Designing a minibinder for a Nocardioides thioesterase

The target is a thioesterase from Nocardioides seonyuensis, possibly a single domain of the full protein.

Target sequence: MVRHVQPLLPSPEAVLALPALMQGRVLSSDLDLDGHMSMQRHVERGEEGAEMLLRSVGVDDAYRAEQGMAVFSAEHHVRLFRELSEGGQFSVHTMLLDRSARIAHLLAFLLDHEEHSISSTVEMVLVHVGMATRRAVDFPAEVATGLDALIATSQRFDGRVPTSGSMGIRR

Starting binder, 85 residues: SAIQRAVEALENVKPSDGIDPWDFSFRALRGGRVELRLHSRGIVVRAPDAEEAVAELVRAVRDPDITEEEVEAPGGPAVVRRLPR

Here is the predicted structure of the unmutated complex.
Amino acid sequence: MVRHVQPLLPSPEAVLALPALMQGRVLSSDLDLDGHMSMQRHVERGEEGAEMLLRSVGVDDAYRAEQGMAVFSAEHHVRLFRELSEGGQFSVHTMLLDRSARIAHLLAFLLDHEEHSISSTVEMVLVHVGMATRRAVDFPAEVATGLDALIATSQRFDGRVPTSGSMGIRR
Amino acid sequence: SAIQRAVEALENVKPSDGIDPWDFSFRALRGGRVELRLHSRGIVVRAPDAEEAVAELVRAVRDPDITEEEVEAPGGPAVVRRLPR
Repeated sequence: MVRHVQPLLPSPEAVLALPALMQGRVLSSDLDLDGHMSMQRHVERGEEGAEMLLRSVGVDDAYRAEQGMAVFSAEHHVRLFRELSEGGQFSVHTMLLDRSARIAHLLAFLLDHEEHSISSTVEMVLVHVGMATRRAVDFPAEVATGLDALIATSQRFDGRVPTSGSMGIRR
Repeated sequence: SAIQRAVEALENVKPSDGIDPWDFSFRALRGGRVELRLHSRGIVVRAPDAEEAVAELVRAVRDPDITEEEVEAPGGPAVVRRLPR
């Protein structure tokens, strides 16, 4: 008798409770040769989810232009669990897991609305950088406050958080 | 972005090359260098750019005798390592 391994993923319903930061439908231009959303597009959707989350706490184009600071990706961990087909509806949901003075750790889910499943995750570590110096700098207090509110929301997530265990913030 | 270049290079690798691109991690290092890890095989590559990192990853997948190696590349050395479980 073979024991079934419990899924390591949370329920799609738990993910749906997170704000949808973007929604869309898989376009023909998104496809690989097998007719599924390409790996490149999965990564792009995760990066866009992280961008939208950071915009929600004020880190947007105006912030970059006016404050001279921005975030850059330092690490990614990409996992595909189920392929997305052409025309499939999806949404992107992003959790802020942790932050330091200068670093944010995020997890983006790509949710397949047709199959009611998590299609992929992109786990990311982002570094806050002064553009002129190209060095890591502290988040301004107001941004840090917004990030802490997002972390508090993520701590209420009803489910297992499927992190890699191989990345995060080192203190 | 360096991750997008690595992903693009991975997508160009044929299935017969034995790479599983759907459980991997990427890390940006100093000086434009990169680290690419294929978790299914425990292979870690540090290289001067994403293209060299993928090229060395593919070579390590194809040759299981490679456990640790430093290879000269145009932008500096690439280091390949196979991690224990």

The site combines a target strand, A74 to L80, with a helix bearing M39, Q40, V43 and E47, and nearby loops. The binder's first strand pairs with that strand through backbone hydrogen bonds, while its first helix rests against the target helix. All structures and binding effects here are computed, not measured. Each candidate is made from the running best and compared with it.

Problem: Q4, in the binder's first helix, hydrogen-bonds to target E47. Briefly, what does Q4D do to predicted binding?

Solution: It impairs it. D4 trades the hydrogen bond for a negative charge beside target E47, which probably repels it. The starting design stays.

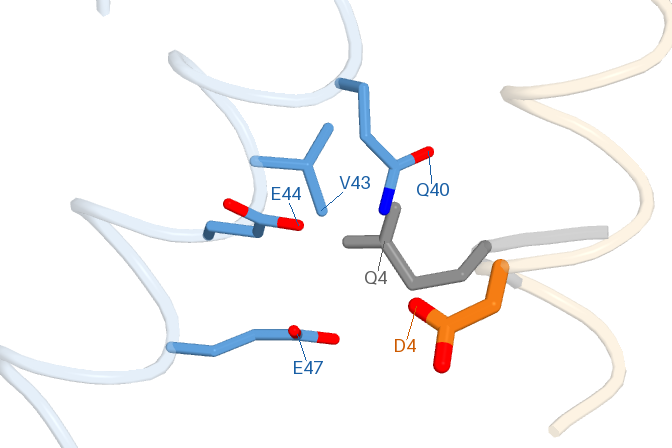
Q4D near target Q40, V43, E44 and E47, with the old side chain gray, the new one orange and target residues blue. Only one of the repeated predictions is pictured each time, with dashes for its possible hydrogen bonds; a bond that most other predictions lack is treated as absent in the text.

Problem: Binder Q4 bonds to target E47, binder V7 rests on target M39 and Q40, and binder D23 hydrogen-bonds to target H77 and forms a salt bridge with R79. Classify predicted binding after Q4N+V7L+D23S as increased, decreased or unchanged.

Solution: Decreased. L7 additionally reaches target V43 and S23 keeps the bond to H77, but N4 lies against target Q40 without bonding to E47, and the R79 salt bridge disappears. These polar losses may outweigh the gains, though no single change can be blamed. The starting design stays.

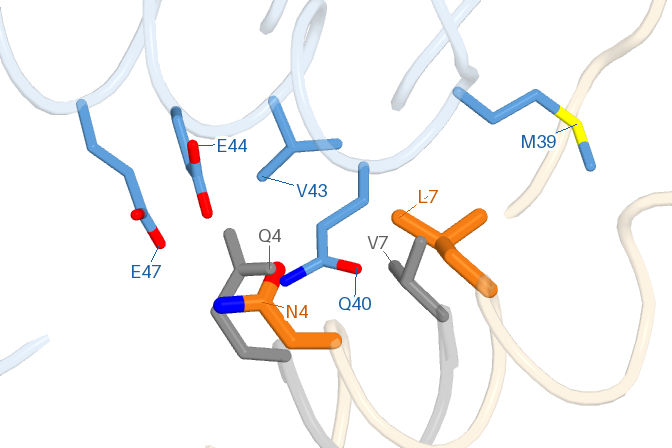
V7L and Q4N near target M39, Q40, V43, E44 and E47.

Problem: P15, in the binder's first helix, has no lasting target contact. If the binder carried P15R, would its predicted binding get stronger?

Solution: Yes, it would. R15 lies against target L33, probably using the hydrocarbon stretch of its long side chain. Removing proline may also steady the helix. This becomes the running best.

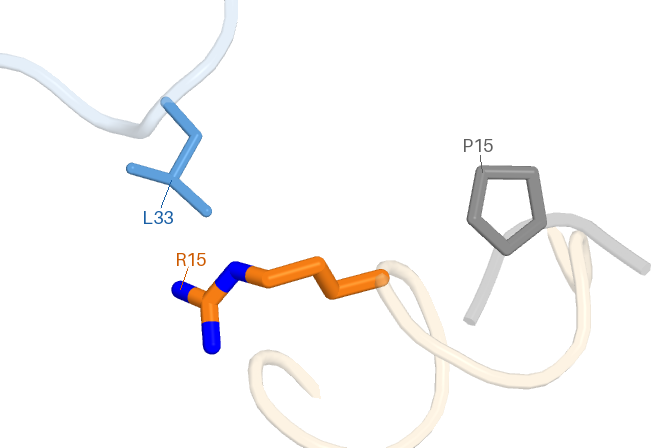
P15R near target L33, with the old binder laid onto the new pose.

Problem: Binder E11 touches target S38 and M39, hydrogen-bonds to the M39 backbone and sits near the like-charged D32. Binder W22 contacts target M39, H42 and V78 to L80, while binder F24 touches target M39 and pairs with V78. How does E11K+W22Y+F24M affect the computed favourability of binding?

Solution: It goes down sharply, and the binder sits differently. K11 loses steady contact, Y22 shifts to target L80, R82 and E83, and M24 only grazes the target strand. Losing several anchors around target M39 together is a likely cause. The candidate is dropped.

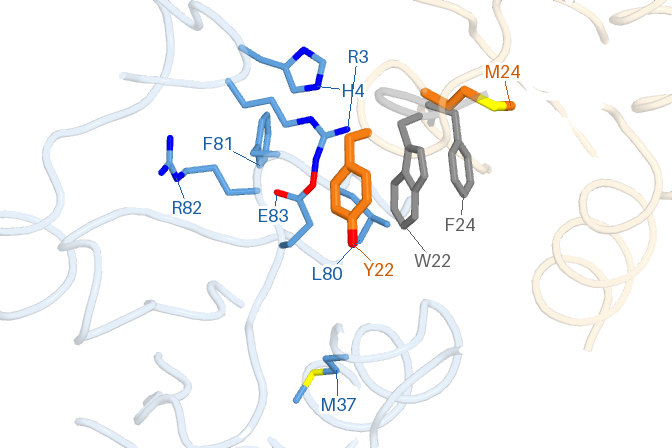
W22Y+F24M near target R3, H4, M37 and L80 to E83, with the old binder laid onto the new pose.

Problem: I43, in the binder's third strand, makes no steady target contact. May I ask whether I43L reduces the binder's predicted hold?

Solution: Yes, the hold is reduced. L43 also stays clear of the target, so its contacts do not explain the result. Isoleucine generally suits strands better and may support the fold. I43 stays.

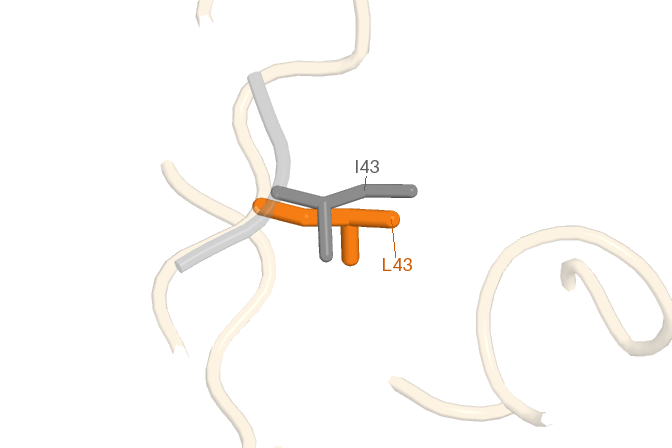
I43L, with no target residue close enough to draw.

Problem: Binder E11 touches target S38 and bonds to the M39 backbone, with target D32 nearby. In brief, what does E11L do to modelled binding?

Solution: It impairs it severely, leaving no reliable placement for the binder. Leucine's side chain cannot accept a hydrogen bond from the target backbone, and neither can the lysine tried earlier. That bond seems worth more than relief from the nearby like charge. E11 stays.

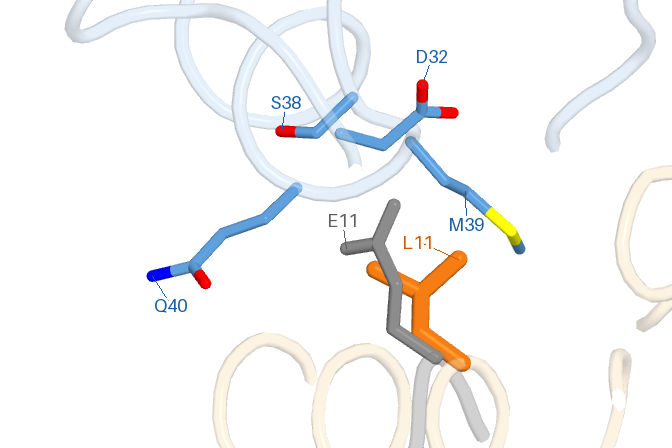
E11L near target D32, S38, M39 and Q40.

Problem: I3, in the binder's first helix, rests against target H76. Is predicted binding increased, decreased or unchanged by I3H?

Solution: Greatly decreased. H3 keeps that contact, adds target V43 and hydrogen-bonds to E47, so the contacts alone do not explain the loss. Partly burying a polar ring may cost more than the bond repays. The change is dropped.

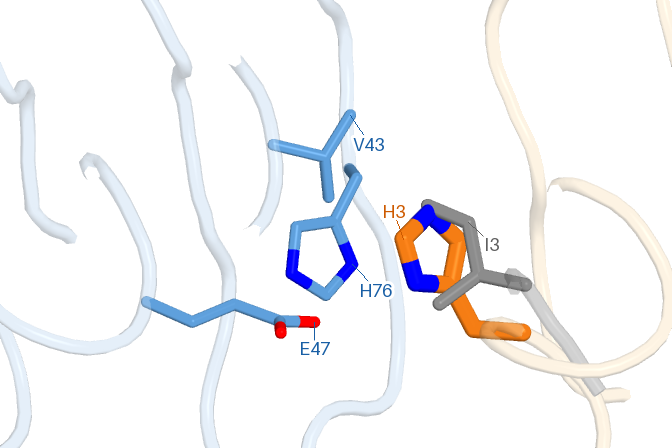
I3H near target V43, E47 and H76.

Problem: Binder I3 touches target H76, binder E11 bonds to the target M39 backbone, and binder H39, in a loop, touches target H77. With I3M+E11R+H39E, would predicted binding get stronger?

Solution: No, it would weaken greatly. M3 reaches target V43 as well as H76, and E39 still meets target H77, but R11 has no lasting contact. Losing E11 is the likeliest cause given E11L, although the other changes may contribute. None is kept.

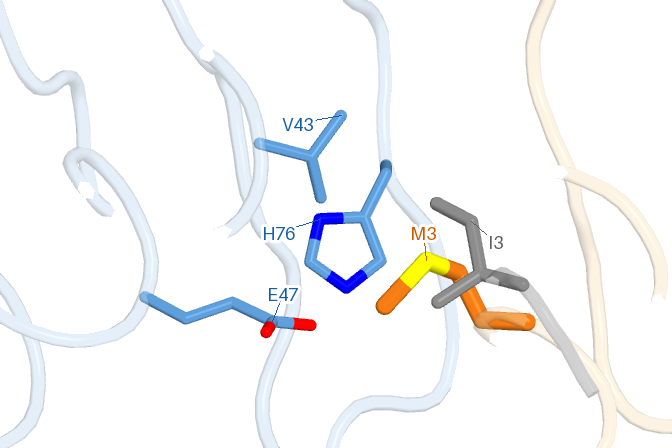
I3M near target V43, E47 and H76.

Problem: Binder R15 lies against target L33. How does R15I affect the computed favourability of binding?

Solution: It goes down. I15, like the original proline, makes no steady target contact. Reach seems to matter more here than hydrophobicity alone. R15 stays.

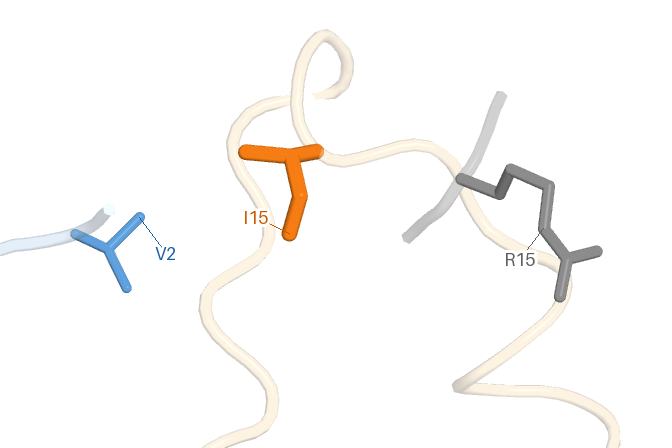
R15I near target V2, with the old binder laid onto the new pose.

Problem: R85, the binder's last residue, has no persistent target contact. Does R85N loosen the predicted hold?

Solution: No, the hold is about the same. N85 does not engage the target either, so there is probably little to lose. The running best stands.

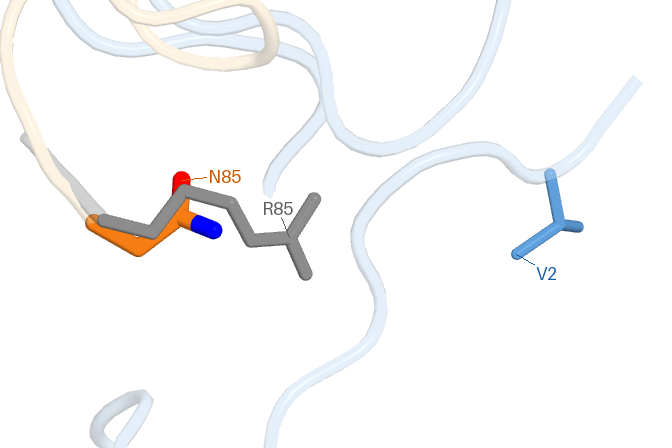
R85N near target V2.

Problem: F26, in the binder's first strand, forms a backbone hydrogen bond with target H76. Briefly, what does F26Q do to predicted binding?

Solution: It impairs it severely, and no dependable bound arrangement emerges. Glutamine has the same backbone groups, so the side chain is implicated. The phenyl ring may pack within the binder and hold the strand in position. F26 stays.

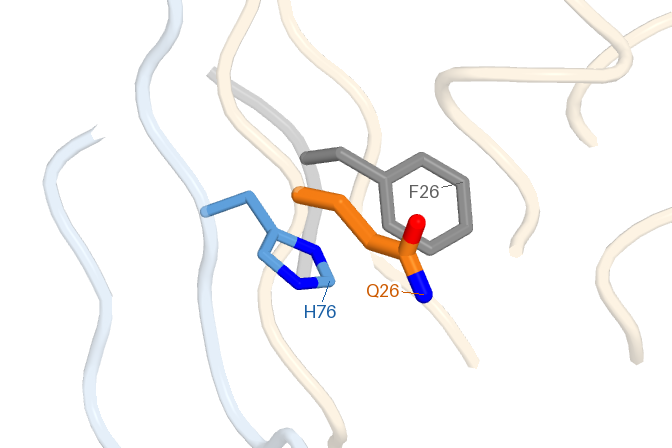
F26Q near target H76.

Problem: Binder R85 still has no steady target partner. Classify the effect of R85Y on predicted binding.

Solution: Essentially unchanged. Y85 finds no partner either, suggesting that this end of the chain contributes little. The running best stands.

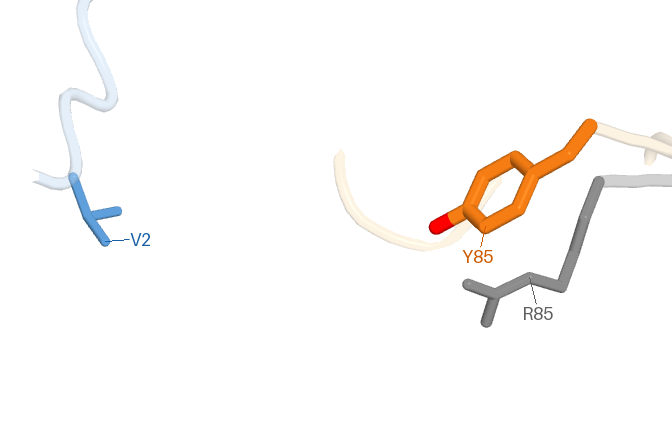
R85Y near target V2.

Problem: Binder W22, in the loop before the first strand, contacts target M39, H42 and V78 to L80. V45 and R46, in the binder's third strand, have no steady target contacts. Would W22P+V45A+R46E strengthen predicted binding?

Solution: Yes, it would. P22 gives up tryptophan's broad packing but restores a backbone hydrogen bond to target L80, present in the starting design. A45 and E46 remain off the interface. Proline may stiffen the loop for strand pairing, but the credit cannot be divided among the changes. All are carried into the new running best.

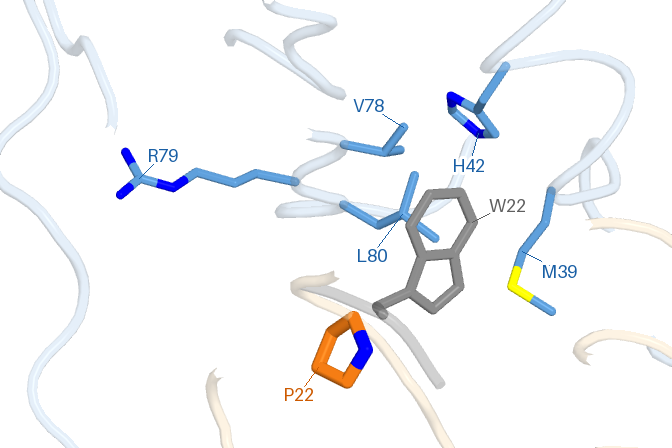
W22P near target M39, H42, V78, R79 and L80.

Problem: Binder I3 still rests against target H76. How is the computed favourability of binding affected by I3F?

Solution: It goes up. F3 contacts target V43, E47, H76 and V78, spanning helix and strand. A large nonpolar ring probably fills this space better than isoleucine, without histidine's burial cost. This becomes the running best.

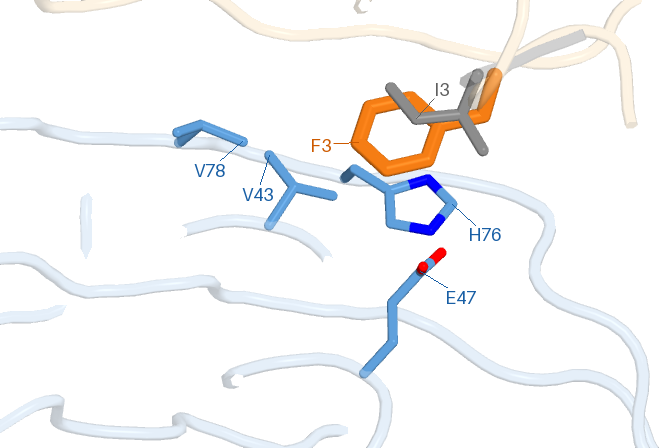
I3F near target V43, E47, H76 and V78.

Problem: A9, in the binder's first helix, has no lasting target contact. May I ask whether A9L reduces the predicted hold?

Solution: No, it stays about the same. L9 also misses the target, so the extra bulk presumably has nothing to grip. A9 stays.

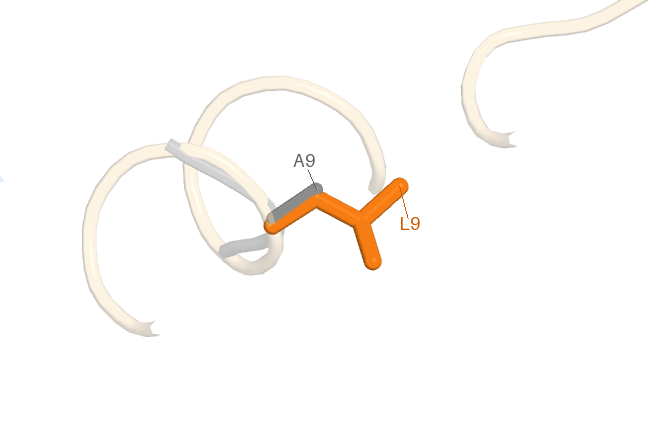
A9L, with no target residue close enough to draw.

Problem: Binder F26 pairs through its backbone with target H76. In brief, what does F26L do to modelled binding?

Solution: It impairs it. L26 keeps the backbone bond, but binder F3 moves off target V43 toward S73, A74 and E75. Leucine may only partly replace the ring's support within the binder, and polar glutamine less still. F26 stays.

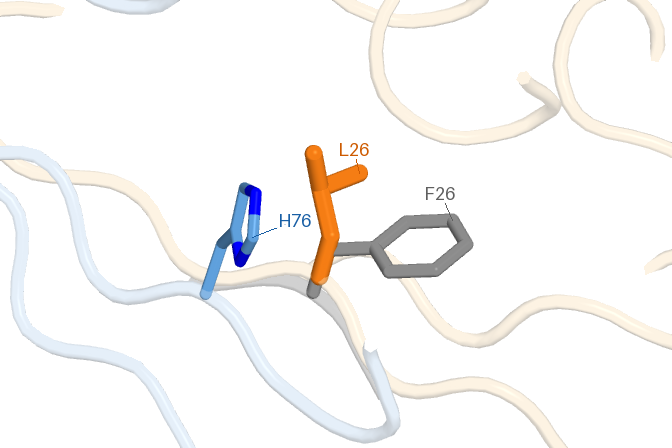
F26L near target H76.

The best design overall carries I3F+P15R+W22P+V45A+R46E. It is predicted to bind far better than the start, with a confidently modelled interface.

Final binder: SAFQRAVEALENVKRSDGIDPPDFSFRALRGGRVELRLHSRGIVAEAPDAEEAVAELVRAVRDPDITEEEVEAPGGPAVVRRLPR

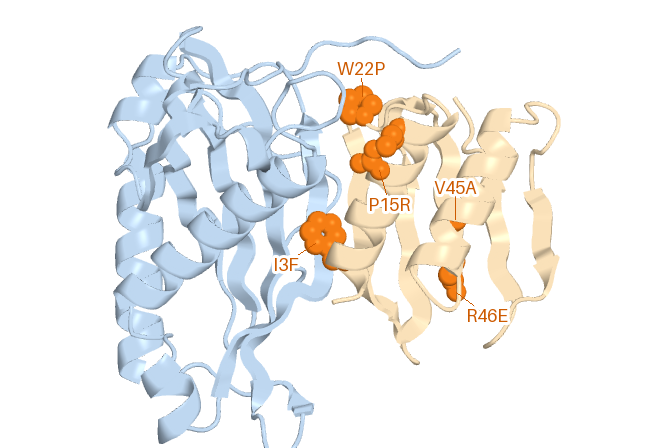
The final complex, with the target pale blue, the binder pale orange and side chains that differ from the start as orange spheres.

The predictions favor backbone pairing of binder positions 22, 24, 26 and 28 with target L80, V78, H76 and A74. Along this stretch they favor phenylalanine at 26 and accommodate proline at 22. Binder F24 also covers target M39, and binder D23 engages target H77 and R79, though neither was changed alone.

On the binder's helix, the predictions favor a large nonpolar ring at 3 between target V43 and H76, glutamate at 11 to bond with the target M39 and Q40 backbone, and a long side chain such as arginine at 15 to reach target L33. They disfavor histidine at 3, an acid at 4 beside target E47, hydrophobic or positive replacements at 11, and leucine in place of binder I43. The changes tried at binder positions 9 and 85 offer no predicted gain.